Biochemist: Which surface of the target does this nanobody cover? The target is a gene transfer agent family protein from Pseudomonadota, possibly just one domain of it.

Target: MSLCAIDLEWGDGTYTFALPIAQLEELQRICDAGPMVIAERLRHGIWKIEDVHATMRLGLIGGGMAPVDAMRLVKTYVHDRPWGESALPALAVISAALFGKPDEPVGKSPADGEESVPPAQTESSTSETSTASAA

Starting nanobody: QVQLVESGGGLVQAGGSLRLSCAASGYTSSIFLIGWFRQAPGKEREGVAAMLWDVDLTLYADSVKGRFTISRDKGKNTVYLQMDSLKPEDTATYYCAALVPVPGGRLKRQWGQGTQVTVSS

Structural biologist: Mostly a greasy helical face running from target Leu88 to Phe99, alongside a second helical stretch bearing Met36, Ala39 and Arg43. Numbering is sequential along each chain, not an antibody scheme. The structures and binding changes are computed, not observed. Each variant is compared with the template, the best design up to that point.

Biochemist: What do Val102Leu and Arg106Gly do together in the nanobody's CDR3?

Structural biologist: They are predicted to boost binding. Val102 has no stable contact, whereas leucine grazes target Ala111. Arg106 gives up a salt bridge with target Glu114, glycine brushes Met36, and the binder repositions. These light contacts explain little, and this variant cannot separate the two substitutions. Both enter the template.

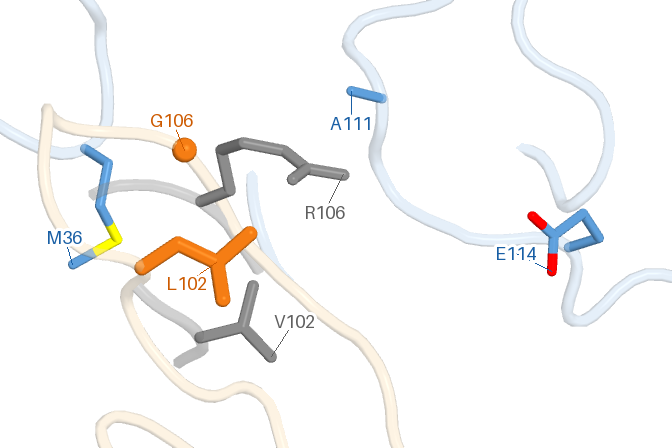
Val102Leu and Arg106Gly with target Met36, Ala111 and Glu114, showing old side chains in gray, new ones in orange and target residues in blue. The close-ups each come from a single predicted structure, whose polar contacts are dashed; the text goes by what most predictions agree on, which may be fewer bonds.

Biochemist: What about Phe32Tyr in CDR1?

Structural biologist: The predicted effect is negative. Phe32 rests against target Met36, Ala39 and Arg43. Tyrosine adds a hydrogen bond to Ser95, but loses Ala39 as the binder shifts. In this setting, the bond may not repay the altered packing.

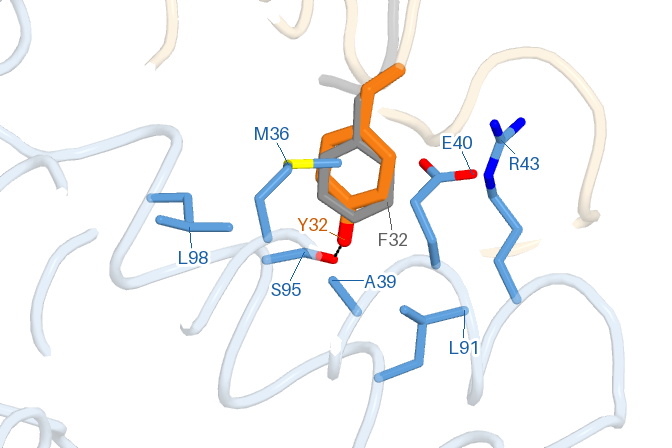
Phe32Tyr with target Met36, Ala39, Arg43 and Ser95.

Biochemist: And Ala50Ser in CDR2?

Structural biologist: It is predicted to be severely damaging. Ala50 touches the ring of target Phe99, and with serine no reliable complex emerges. A hydroxyl probably gives up water there without finding a replacement partner.

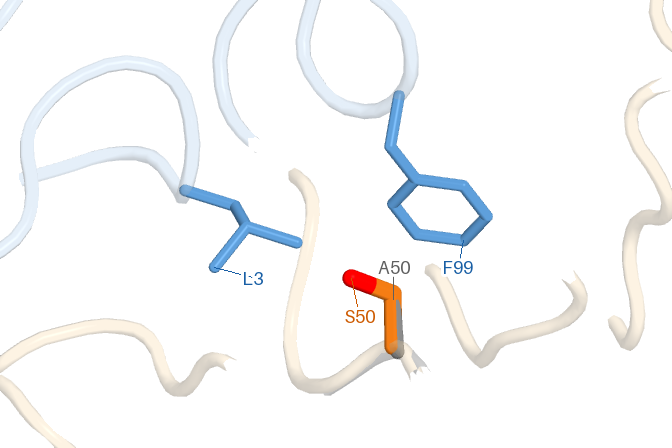
Ala50Ser, overlaid on the template's pose, with target Leu3 and Phe99.

Biochemist: How does Asp54Tyr fare in the same loop?

Structural biologist: It is predicted to diminish binding sharply. Asp54 forms a salt bridge with target Arg43, while the variant has no trustworthy placement. The lost charge, the added bulk or both could be responsible.

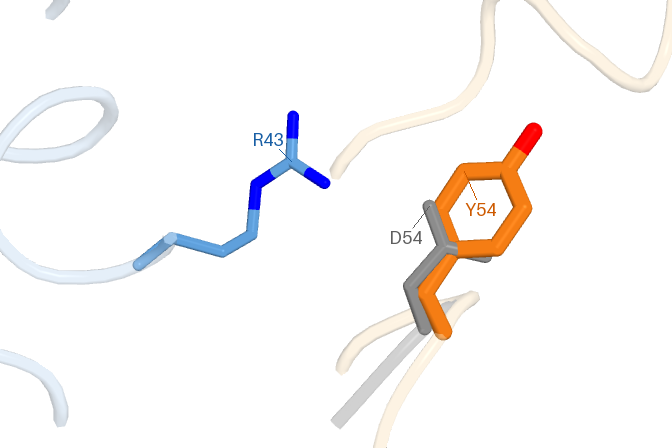
Asp54Tyr, overlaid on the template's pose, with target Arg43.

Biochemist: What happens with Phe32Ile?

Structural biologist: The predicted effect is strongly negative, with no convincing binding arrangement. Isoleucine is hydrophobic too, but shorter and branched near the backbone, so it probably cannot span target Met36, Ala39 and Arg43 as the flat ring does.

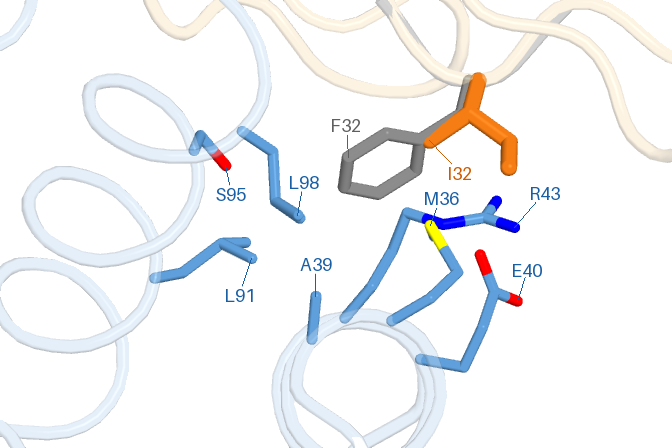
Phe32Ile, overlaid on the template's pose, with target Met36, Ala39 and Arg43.

Biochemist: Suppose Gly35Asp in CDR1 comes with Leu107Ile in CDR3?

Structural biologist: The pair is predicted to be highly damaging, and the docking becomes uncertain. In the template, Gly35 just reaches target Phe99, and Leu107 lightly touches Met36, Leu98 and Asp112. A charge crowded against Phe99 is a plausible cause, though the pair alone cannot establish that.

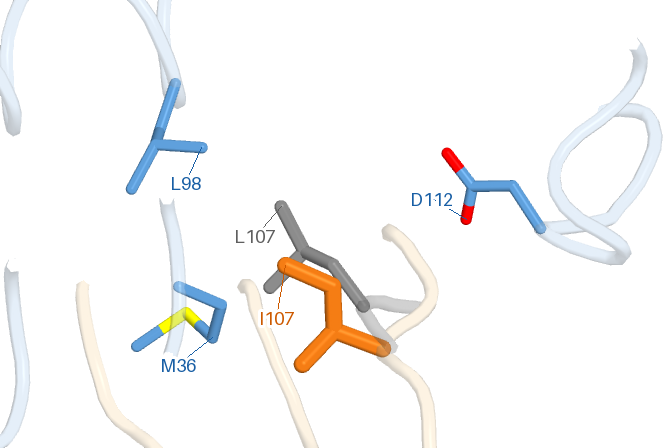
Leu107Ile, overlaid on the template's pose, with target Met36, Leu98 and Asp112.

Biochemist: What does Leu52Pro do in CDR2?

Structural biologist: It is predicted to diminish binding greatly. Leu52 lies against target Leu91, and proline yields no dependable complex. It probably lacks the reach for that hydrophobic contact and may also distort the backbone.

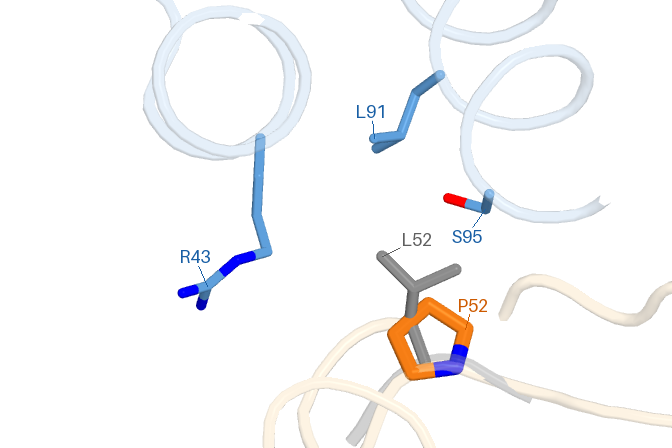
Leu52Pro, overlaid on the template's pose, with target Arg43, Leu91 and Ser95.

Biochemist: How about Arg109Glu in CDR3?

Structural biologist: The predicted effect is negative and large, leaving the binder's position unresolved. Arg109 hydrogen bonds to the backbone of target Leu98 and Phe99, near the end of their helix. Arginine can donate to exposed carbonyls there, which a glutamate side chain would tend to repel.

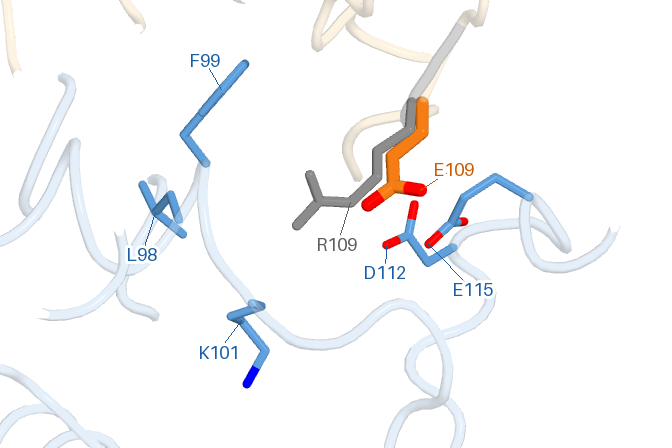
Arg109Glu, overlaid on the template's pose, with target Leu98, Phe99 and Lys101.

Biochemist: And Arg109Phe?

Structural biologist: That is also predicted to be very damaging, again without a credible complex. Phenylalanine is uncharged, so repulsion cannot explain both results. Neither replacement side chain can donate hydrogen bonds to the target backbone, which suggests those bonds matter.

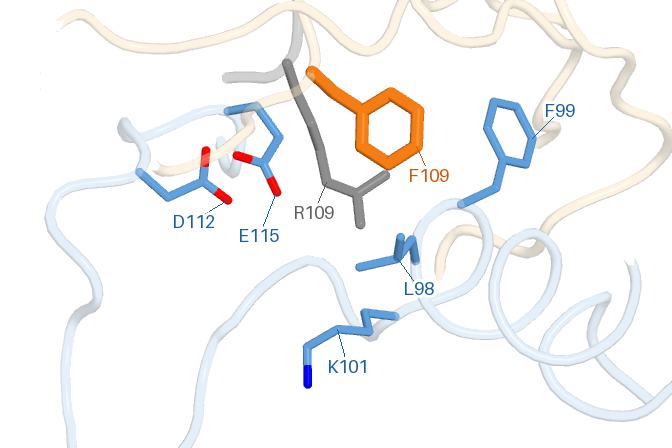
Arg109Phe, overlaid on the template's pose, with target Leu98, Phe99 and Lys101.

Biochemist: What if Gly106Arg restores the original residue?

Structural biologist: It is predicted to be tolerated, with essentially no change. Glycine skims target Met36. Arginine skims Met36 and Glu104 as the binder moves, without recovering the Glu114 salt bridge. This points to Val102Leu as the source of the earlier gain. The template keeps Gly106.

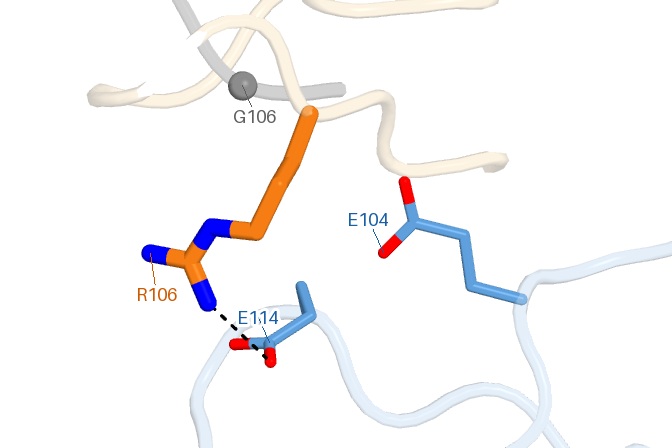
Gly106Arg with target Glu104 and Glu114.

Biochemist: What comes of Leu52Ser?

Structural biologist: Serine is predicted to diminish binding steeply, and no clear docking emerges. It lacks proline's backbone constraint, so the simplest shared explanation is the loss of leucine's hydrophobic contact with target Leu91.

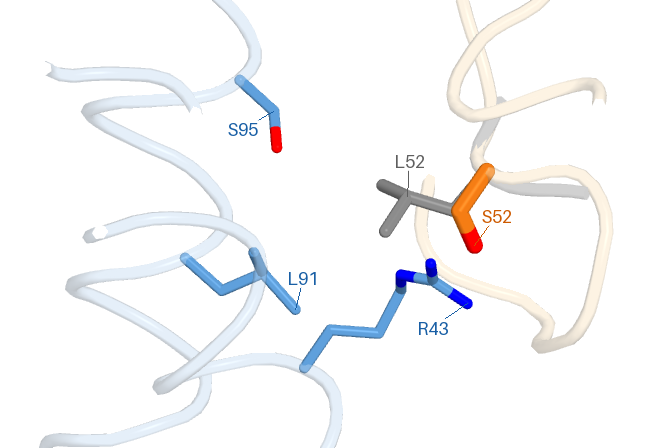
Leu52Ser, overlaid on the template's pose, with target Arg43, Leu91 and Ser95.

Biochemist: In CDR1, what does Leu33His do?

Structural biologist: Its predicted effect is heavily negative. Leu33 nestles against target Ser95 and Phe99, while histidine gives no reliable structure for the complex. A rigid, polar ring probably fits that largely nonpolar spot poorly.

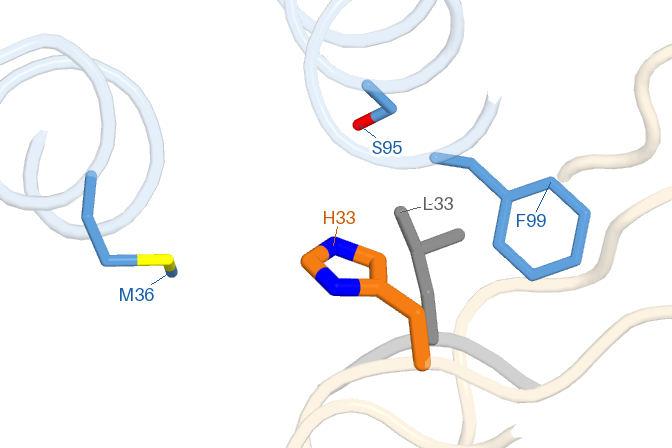
Leu33His, overlaid on the template's pose, with target Met36, Ser95 and Phe99.

Biochemist: And Leu33Met?

Structural biologist: Methionine is predicted to be advantageous. It touches the same target residues, Ser95 and Phe99, so no new partner explains the gain. Its flexible, unbranched chain may fit them more closely while staying nonpolar. Met33 joins the template.

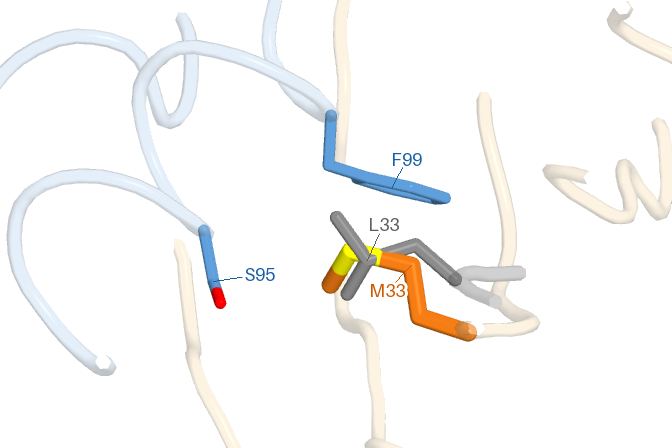
Leu33Met with target Ser95 and Phe99.

Biochemist: How does Leu102Arg turn out in CDR3?

Structural biologist: It is predicted to diminish binding. In this template Leu102 leans on target Asp112, whereas arginine only grazes Glu104. The binder moves, and its Pro101 loses contact with target Met36. Nearby acids provide no salt bridge, and leucine may be better at seating the loop.

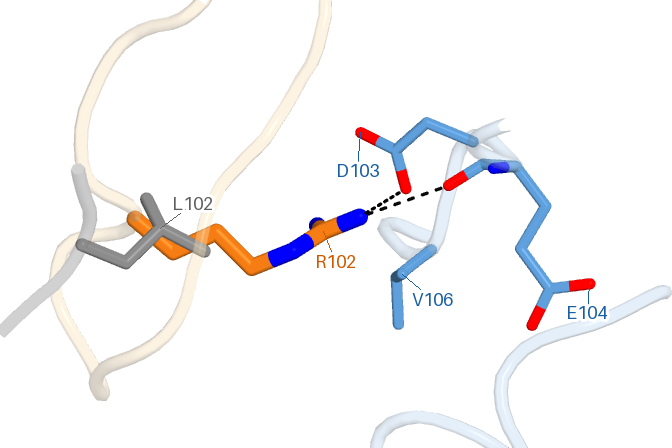
Leu102Arg, with the old binder overlaid on the new pose, near target Asp103, Glu104 and Val106.

Biochemist: What about Leu107Ile on its own?

Structural biologist: The predicted effect is neutral. Leucine contacts target Met36 and Leu98, and isoleucine keeps only Met36. That makes Gly35Asp the likely cause of the earlier pair's loss, although the template has since changed. Leu107 stays.

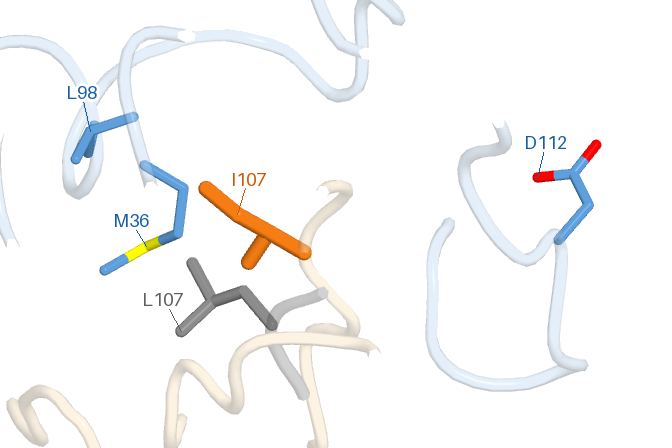
Leu107Ile with target Met36, Leu98 and Asp112.

Biochemist: What do Phe32Met and the CDR3 substitution Gln110Leu do together?

Structural biologist: They are predicted to be markedly damaging. The ring's contacts with target Met36, Ala39 and Arg43 give way to glancing ones with Ala39 and Glu40, and the binder shifts. Neither residue at binder position 110 touches the target consistently. Losing the ring is the likelier cause, but it is not isolated here.

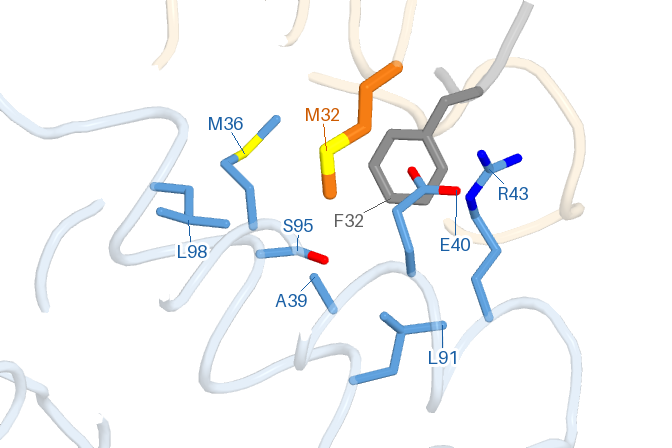
Phe32Met with target Met36, Ala39, Glu40 and Arg43.

Biochemist: And Phe32Tyr with Leu57Ile in CDR2?

Structural biologist: This combination is predicted to boost binding. Tyr32 keeps target Met36, Ala39 and Arg43, reaches Leu98 and hydrogen bonds to Ser95. Ile57 touches Leu91 and Ala92, as leucine does. The binder resettles and loses its Asp54 salt bridge to Arg43, so that bridge appears dispensable here.

Tyrosine's earlier setback comes in a template with neither Met33 nor Ile57. Either might help seat the ring, or Ile57 might supply the gain itself. Both substitutions are carried forward.

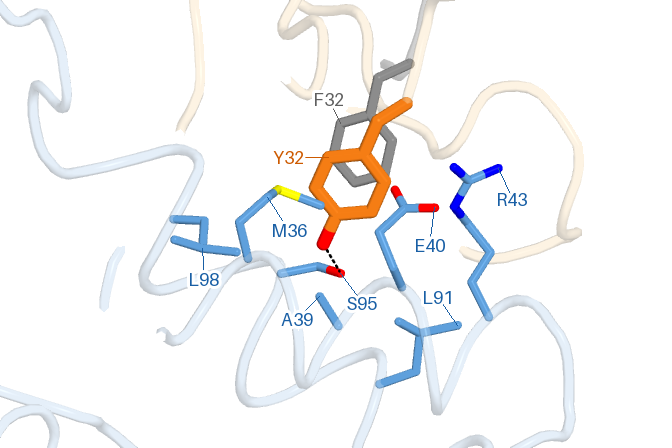
Phe32Tyr with target Met36, Ala39, Arg43, Ser95 and Leu98.

Biochemist: What does Tyr32Gln do from there?

Structural biologist: The predicted effect is decidedly negative. Glutamine keeps the hydrogen bond to target Ser95 but none of the ring's packing. As the binder moves, its Leu52, Val55 and Ile57 all leave target Leu91. The Asp54 salt bridge returns and binder Ala97 and Arg109 settle against Phe99, without making up the loss. The ring appears to matter more than the hydrogen bond.

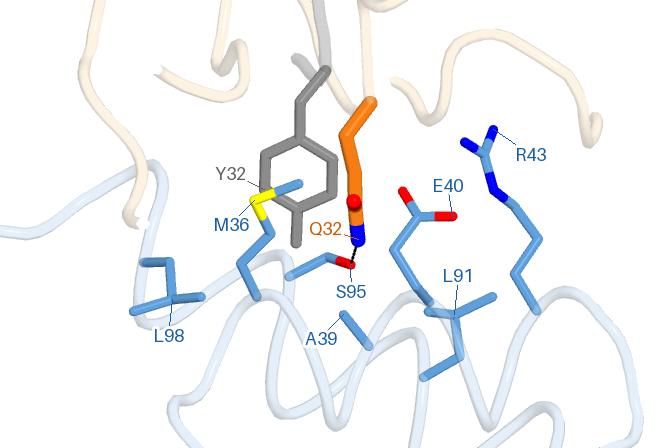
Tyr32Gln with target Met36, Ala39, Arg43, Leu91, Ser95 and Leu98.

Biochemist: So which design comes out best overall?

Structural biologist: The template carrying Phe32Tyr, Leu33Met, Leu57Ile, Val102Leu and Arg106Gly. It is predicted to bind far better than the starting nanobody, with moderate confidence in the modelled interface.

Its sequence: QVQLVESGGGLVQAGGSLRLSCAASGYTSSIYMIGWFRQAPGKEREGVAAMLWDVDITLYADSVKGRFTISRDKGKNTVYLQMDSLKPEDTATYYCAALVPLPGGGLKRQWGQGTQVTVSS

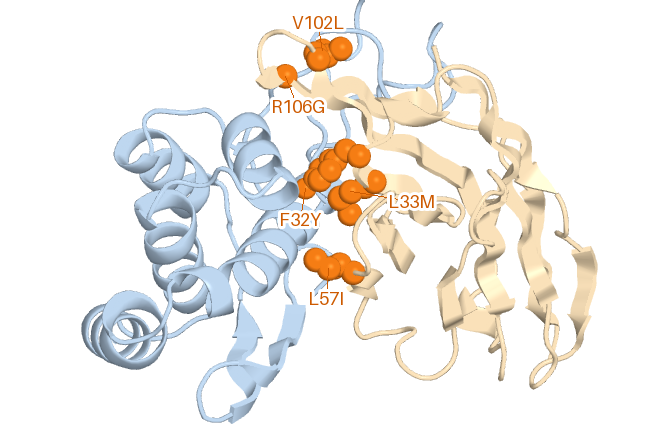
The whole final complex, with the target pale blue, the binder pale orange and side chains that differ from the start as orange spheres.

Biochemist: What does this target want from a binder?

Structural biologist: The predictions favor close, nonpolar coverage of its helices. Target Phe99 is surrounded by binder Met33, Phe37, Ala50 and Leu99, with methionine preferred at 33 and alanine over serine at 50. Binder Leu52, Val55 and Ile57 cover target Leu91, and Leu59 extends the patch to Ile6 and Ala96. Binder position 32 favors an aromatic ring across target Met36, Ala39 and Arg43, with tyrosine's benefit uncertain and apparently dependent on context. Binder Arg109 supplies hydrogen bonds to the backbone of target Leu98, Phe99 and Lys101.

Leucine is favored at binder position 102, though the final model shows no firm contact to explain it. Position 106 accepts glycine or arginine, and 107 leucine or isoleucine. The predictions argue against polar side chains beside target Phe99, shortening binder Leu52, removing the ring at 32, placing tyrosine at 54, and replacing Arg109 with a side chain that cannot donate hydrogen bonds.